# Fitting a helical minibinder to a PIN-like protein

A protein surface that mixes greasy side chains with charged ones poses two problems at once. A binder has to cover the nonpolar atoms snugly, and it has to do so without burying a charge that has no partner. Here a 90-residue minibinder meets such a surface on a DUF5615 family PIN-like protein from Caldilineaceae.

Target sequence: MGPRFLLDEHVNPAIQRQLQRRSLDLMVRRVGETGAPPKGTPDPELLAWAETERFVLVSEDRSTLPDCLRARLDGGGHSYGILWIRPGTTVGRLIEELFLIWQVCEEDEFRDRGIYIPL

Starting binder: DEEEEDEERLSGLRAFVSKMDPEDFQQFREMHELLAGDEEALEAFKEGFKEIMRSAKDMSPGEFKQAADEFFAYMEELMEDNPEFRLLLR

Computed backbone of the complex, before any changes:
């Protein structure tokens, strides 16, 4: 099974819709929607929720999240990973990148890592 | 640390994705749509592309483009010439 994506609140909502239109099997949620963490959820809680629900976090914001990931790992926790959106990435490129990643990567491809996308 | 550094085990994936141009992304999406609803055919397509991914680190950009183009052309021709091919993959 490919990665399950949790889009942070700043990511364009159209990305979720377009990914879902490409495949019914692709799991994508957005922070703030029903069934996902509400907007403003503290980063440590967000990472805990994502590990429990098996989500890779997709985010534009790198202010405090890297330190929180490190603290989680140092404390013995884990993560399915974080994908950092490079500034200037178009909506279309991001959709294609995430769809490709979903198709060719395993769920745990980014375990305990943060990486920039596009790769 | 992990979020910013190229790590050895991600080098294959990074090489693969970085060598994909807009045409490659479009062809990948189109093939997925063509094979939608035939799970075995779709998995065979994904596994073939994963083989290119595992080799991408050792390919020049030109070699990668050629391998990707040949794979897509092969898959499209196979589907056009053999409509029952999807059923045989089961």
């Amino acid at each position: 099974m490919g990665p399950r994506f949790l889009l942070d609140e700043h990511v364009n909502p159209a990305i979720q819709r377009q990914l879902q239109r490409r495949s019914l099997d692709l799991m994508v949620r957005r922070v703030g929607e029903t069934g996902a963490p509400p907007k403003g959820t503290p980063d440590p809680e967000l990472l805990a929720w994502a590990e429990t629900e098996r989500f890779v976090l997709v985010s534009e914001d790198r202010s405090t999240l890297p330190d929180c990931l490190r603290a989680r790992l140092d404390g013995g926790g884990h993560s399915y990973g974080i994908l950092w959106i490079r500034p200037g990435t178009t909506v279309g490129r991001l959709i294609e990148e995430l769809f490709l990643i979903w198709q060719v990567c395993e769920e745990d491809e980014f375990r305990d890592r943060g990486i920039y996308i596009p790769l | 640390d992990e979020e910013e550094e190229d790590e050895e085990r991600l080098s294959g994936l990074r090489a693969f994705v970085s060598k994909m141009d807009p045409e490659d992304f479009q062809q990948f999406r189109e093939m997925h749509e063509l094979l939608a609803g035939d799970e075995e055919a779709l998995e065979a397509f994904k596994e073939g592309f994963k083989e290119i991914m595992r080799s991408a680190k050792d390919m020049s950009p030109g070699e990668f483009k050629q391998a990707a183009d040949e794979f897509f052309a092969y898959m499209e021709e196979l589907m056009e010439d053999n409509p029952e091919f999807r059923l045989l993959l089961r």

Every structure and every effect described here comes from computation, not measurement. Each variant is compared with the parent sequence, the best design up to that point. The starting binder has no reliable modelled position on the target.

## F16Y/K46D

Checked in silico, F16Y/K46D looks like a downgrade. It adds a hydroxyl in binder helix 1 and reverses a charge in helix 3. Neither version docks convincingly, so contacts cannot explain the difference.

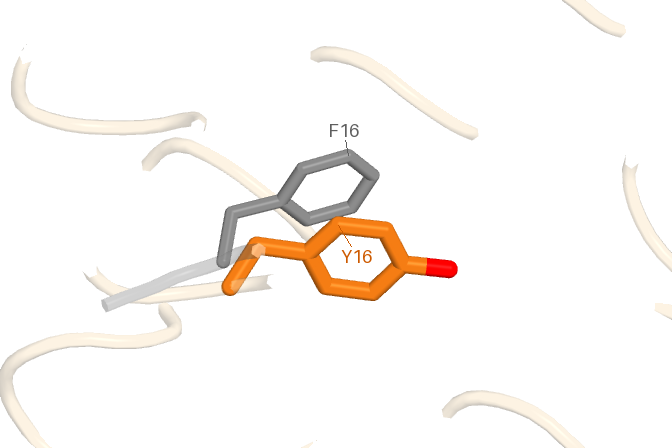
F16Y with the old binder laid onto the new pose, old side chain gray and new orange; target residues, blue in these close-ups, are too distant to appear. Throughout, dashed lines are the polar contacts of just the one model drawn; the discussion ignores those that don't recur across predictions.

## E2F/K50Y

The E2F/K50Y variant shows reduced predicted binding. Aromatic rings take the place of charges in helices 1 and 3, but the binder still finds no dependable placement.

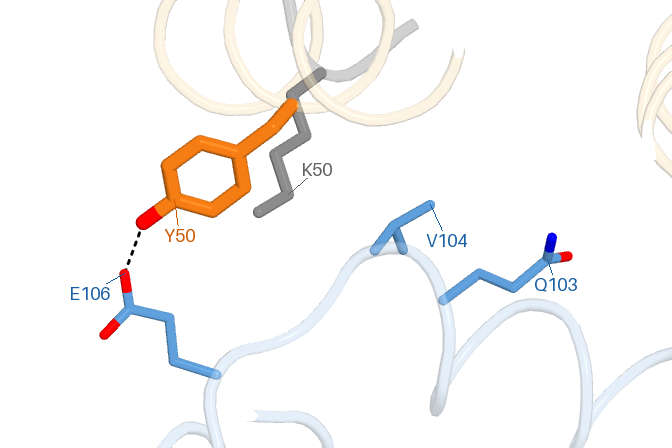
K50Y with target Q103, V104 and E106.

## L13W/F28L

Applied to this binder, L13W/F28L is predicted to be detrimental. A helix 1 side chain grows and a helix 2 side chain shrinks. The pose remains uncertain, and the starting design stays the parent sequence.

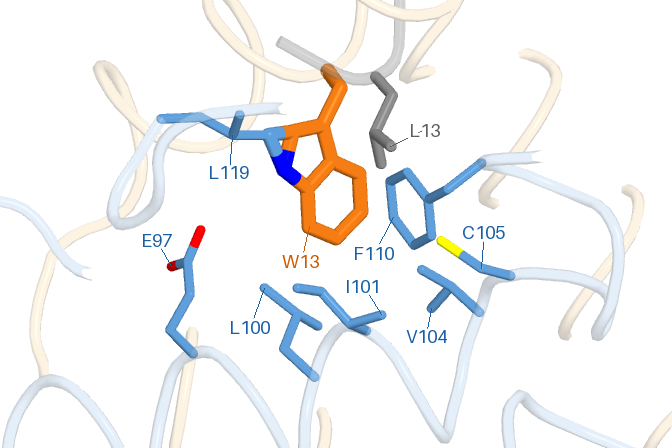
L13W with target residues including L100, C105, F110 and L119.

## R14K/F28A

When R14K/F28A is applied, contact with the target should strengthen greatly. A credible pose appears, with K14 in helix 1 resting against target L119 and the backbone of A28 in helix 2 hydrogen bonding to target Q103. Removing the phenyl ring may let helix 2 settle closer, though neither replacement is tested alone. This becomes the parent sequence.

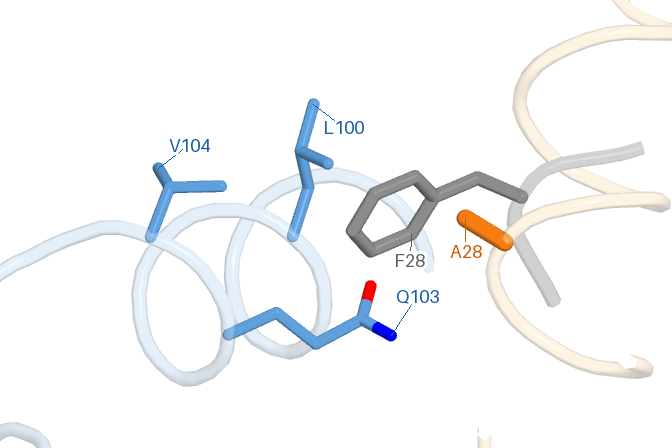
F28A with target L100, Q103 and V104.

## L13V/F25H

In silico, L13V/F25H looks like a step down. Binder L13 reaches target C105, F110 and L119, whereas the shorter valine meets only C105 and E109. In helix 2, H25 keeps the phenylalanine's contacts with target E96 and L100 but is more polar. Either replacement could leave nonpolar surface less well covered, even though binder V17 picks up target L100.

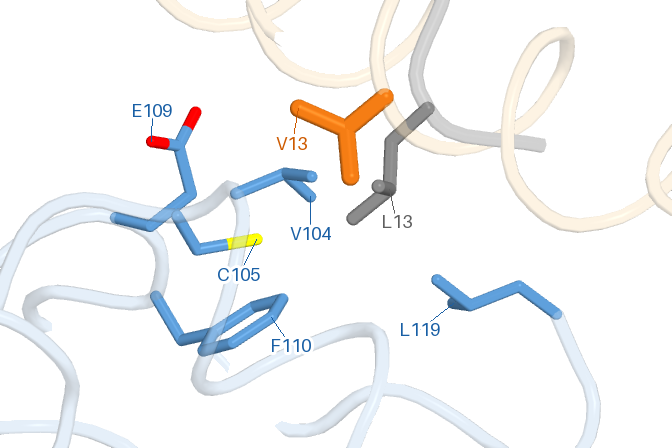
L13V with target V104, C105, E109, F110 and L119.

## F45M/K46R

The F45M/K46R variant shows essentially unchanged predicted binding. In helix 3, residue 45 only grazes target Q103 either way. Residue 46 trades packing on target W102 for a salt bridge to E106 and a hydrogen bond to the C105 backbone. Lost packing elsewhere, including binder F49 on target L100, may cancel those gains. The parent sequence stays.

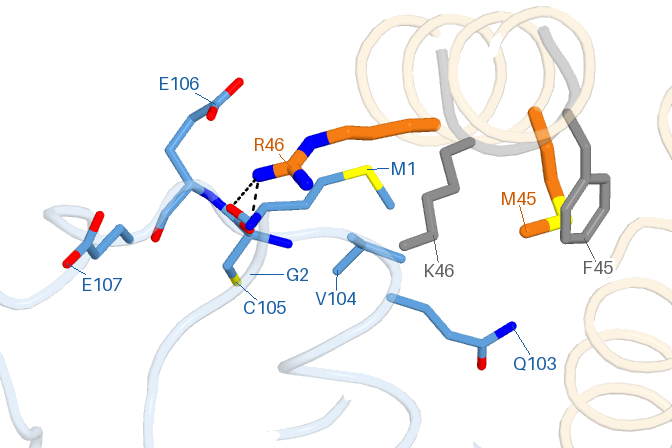
K46R and F45M with target residues including Q103, C105 and E106.

## F16L/F45Y

F16L/F45Y is predicted to be detrimental to binding. L16 touches target L100 and V104 as the phenylalanine does, and Y45 still only brushes Q103. The smaller leucine may fill its space less well. Helix 2 contacts also change, with binder H32 shifting its packing from target S23 to Q103 and A28 losing its hydrogen bond, so the cause is unclear.

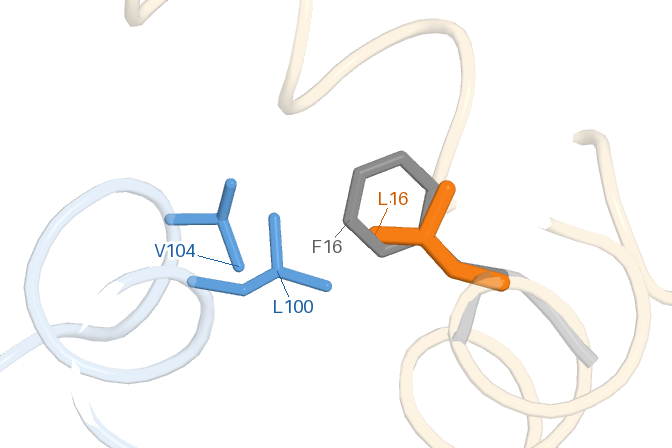
F16L with target L100 and V104.

## R9D/K46Q

With R9D/K46Q, contact with the target should weaken. In helix 1, R9 has no lasting partner, while D9 forms a salt bridge with target R113. Meanwhile, the packing of binder K46 on target W102 fades to a light touch with glutamine. An exposed ion pair competes with water and may be worth too little to offset other changes.

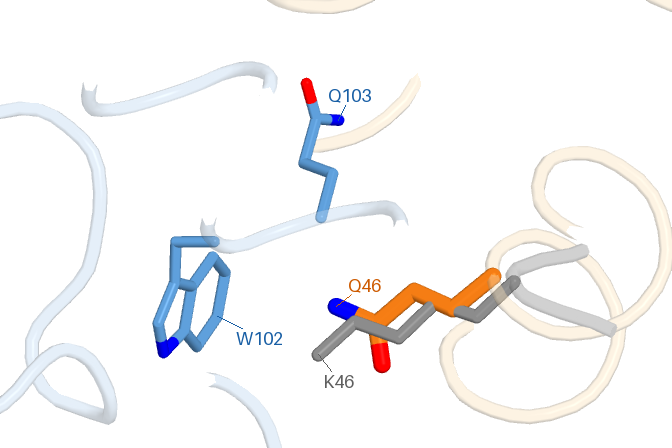
K46Q with target W102 and Q103.

## H32Y/F49L

Checked computationally, H32Y/F49L looks like an upgrade. In helix 2, tyrosine keeps the histidine's hydrogen bond to target S23 and its packing on S23, F99 and W102, and adds Q103. A larger ring with a polar tip plausibly suits this aromatic patch edged by a serine. In helix 3, L49 keeps target V104 but lets go of L100.

Binder L13 and V17 also gain target E109 and E97, respectively. The A28 hydrogen bond and K46 packing disappear, suggesting that neither is essential. Both replacements enter the parent sequence.

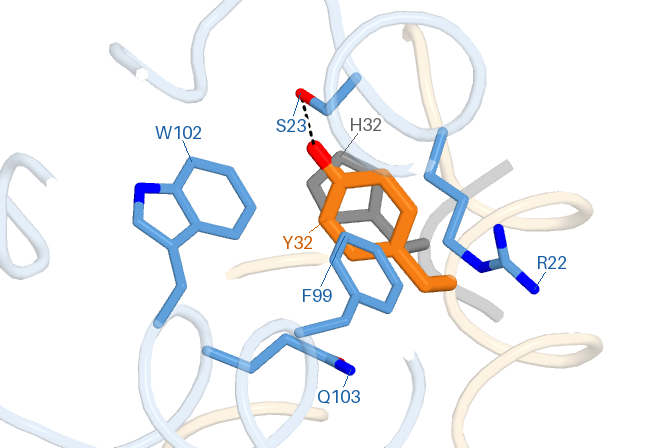
H32Y with target R22, S23, F99, W102 and Q103.

## L10N/Y32L

The L10N/Y32L variant shows sharply reduced predicted binding, and the pose is no longer reliable. In the parent sequence, L10 of helix 1 lies against target F110, R113 and I115, where a small polar asparagine is probably a poor substitute. Leucine at 32 offers neither a ring nor a hydroxyl. Either loss could be responsible.

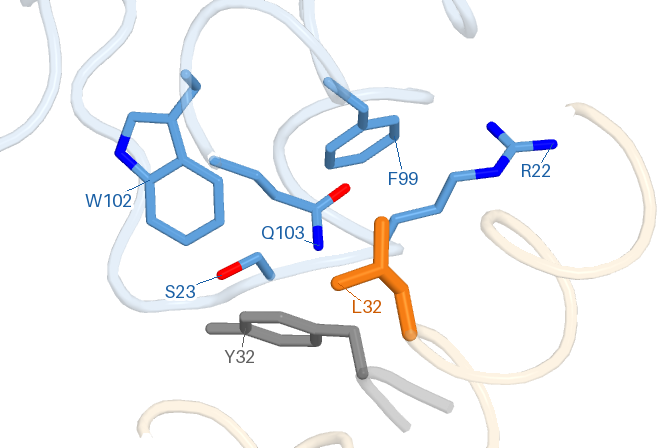
Y32L with target R22, S23, F99, W102 and Q103.

## R29D/Y32S

Applied to this binder, R29D/Y32S is predicted to be highly detrimental, with no trustworthy pose left. R29 in helix 2 forms a salt bridge with target E96, although it also lies against the like-charged R22. Aspartate would bring a negative charge toward E96. Serine at 32 keeps a hydroxyl but lacks the ring's reach and packing surface.

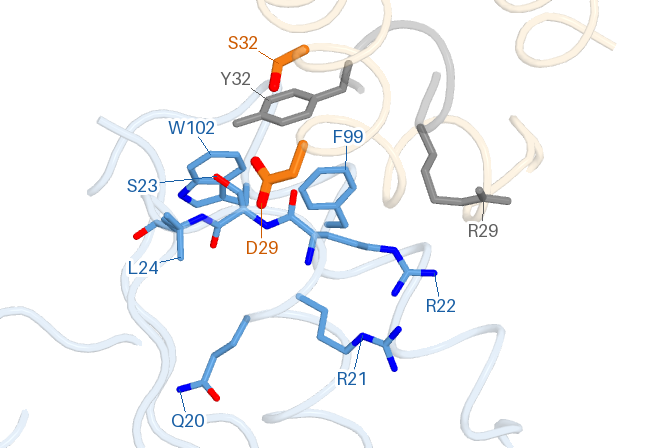
Y32S and R29D, laid onto the earlier design's pose, with target residues including R22, S23, F99 and W102.

## F25Y/Y32L

When F25Y/Y32L is applied, contact should weaken greatly. Binder F25 sits against target R93, E96 and L100, where an added hydroxyl may be hard to accommodate. Still, every variant that removes Y32 has lost its pose, which points to that ring as an anchor, although each carries another replacement too.

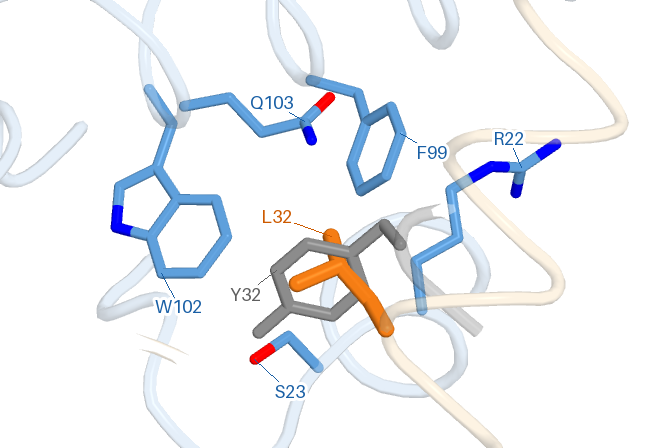
Y32L with target R22, S23, F99, W102 and Q103.

## K14N/M20W

In silico, K14N/M20W looks like a major downgrade. The long stem of binder K14 lies on target L119, which asparagine scarcely reaches. In the loop after helix 1, tryptophan keeps the methionine's contact with target L100, but its bulk may disturb the fit. Binder L10 also loses target I115, hinting that helix 1 sits less snugly.

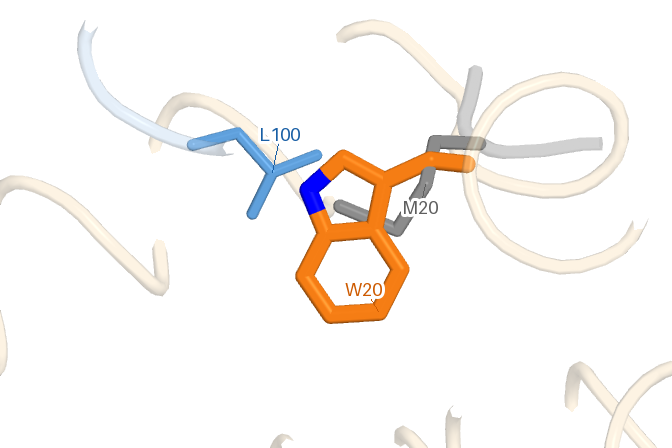
M20W with target L100.

## L10Q/M20R

The L10Q/M20R variant shows far weaker predicted binding and no settled pose. Polar side chains now replace the nonpolar ones that cover target F110 and I115 (from binder L10) and L100 (from binder M20). Burying an amide or a charge there is probably costly, which also fits the earlier variant containing L10N.

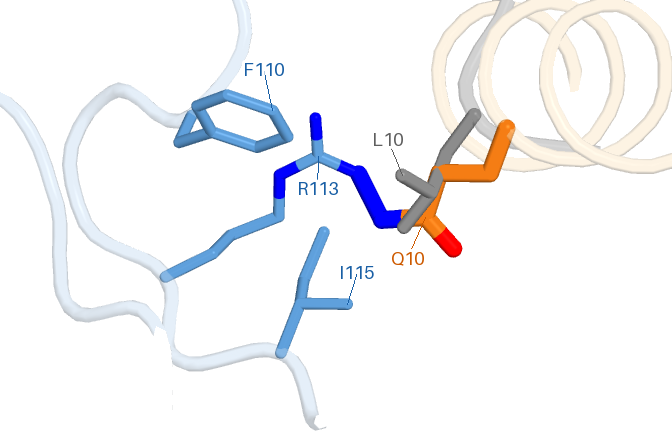
L10Q with target F110, R113 and I115.

## D6A/E77K

D6A/E77K is predicted to be beneficial. Residue 6 only skims target R113 before and after, and residue 77 in helix 4 has no steady target contact in either form. The new interaction is next door, a salt bridge from binder E7 to target R113. Alanine may steady helix 1, or the binder's less negative charge may help, but the effects cannot be separated. The pair joins the parent sequence.

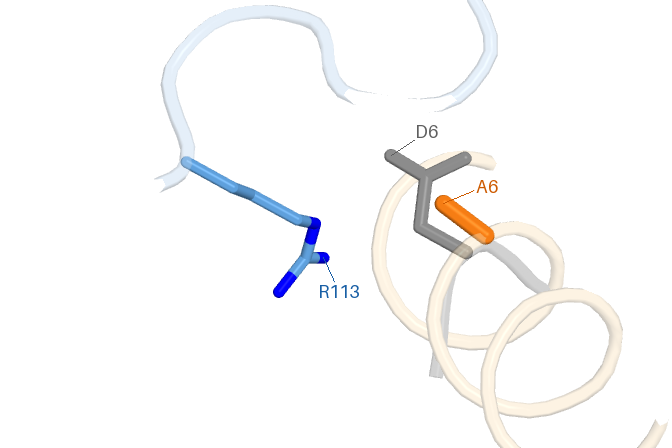
D6A with target R113.

## R9E/R29T

With R9E/R29T, contact with the target should weaken. Binder R9 lightly touches target E109, so glutamate there brings like charges together. T29 keeps the arginine's packing on target F99 but loses its contact with R22 and its salt bridge to E96. Both replacements plausibly worsen the charge match, and the parent sequence stays.

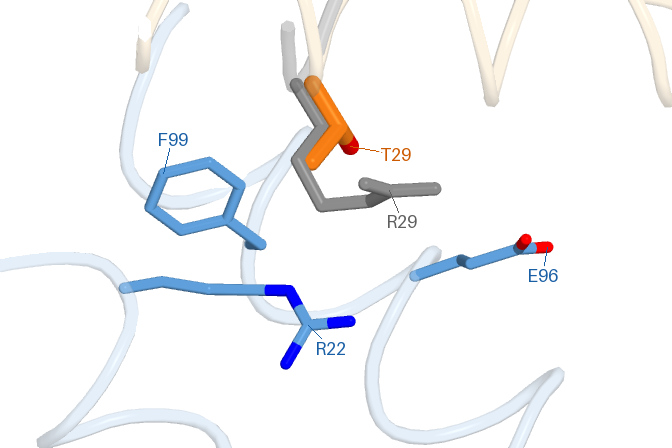
R29T with target R22, E96 and F99.

## What this target wants from a binder

The best design carries D6A/R14K/F28A/H32Y/F49L/E77K. It has a confidently modelled interface and is predicted to bind far better than the start.

Final binder: DEEEEAEERLSGLKAFVSKMDPEDFQQAREMYELLAGDEEALEAFKEGLKEIMRSAKDMSPGEFKQAADEFFAYMEKLMEDNPEFRLLLR

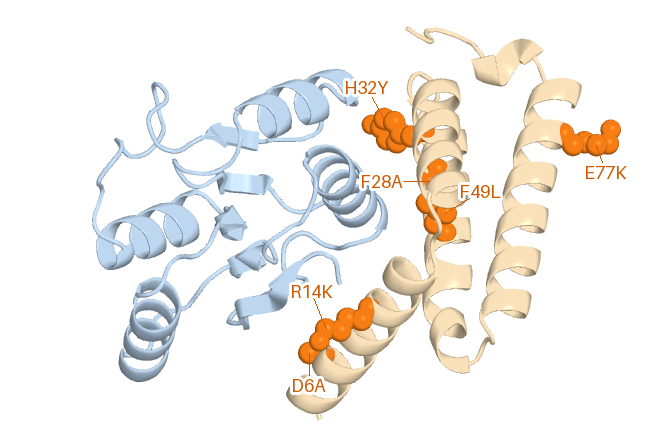
The final complex, with the target pale blue, the binder pale orange and side chains that differ from the start as orange spheres.

The predictions favor broad nonpolar coverage, though paired replacements make each position's role an inference. On binder helix 1, L10, L13, V17 and the stem of K14 cover target C105, F110, I115 and L119. Binder F16, M20 and F25 surround target L100, while L49 and M53 join F16 on V104. Position 32 favors a ring that can hydrogen bond, with tyrosine spanning target S23, F99 and W102, and the successful poses have a small alanine at 28.

Around this core, the models favor complementary charges: binder E7 with target R113, R29 with E96, and K50 with E106. An extra salt bridge does not guarantee a gain. The predictions argue against polar residues at binder position 10, shorter side chains at 13, 14 and 16, bulk or charge at 20, acids at 9 and 29, and above all losing the ring at 32.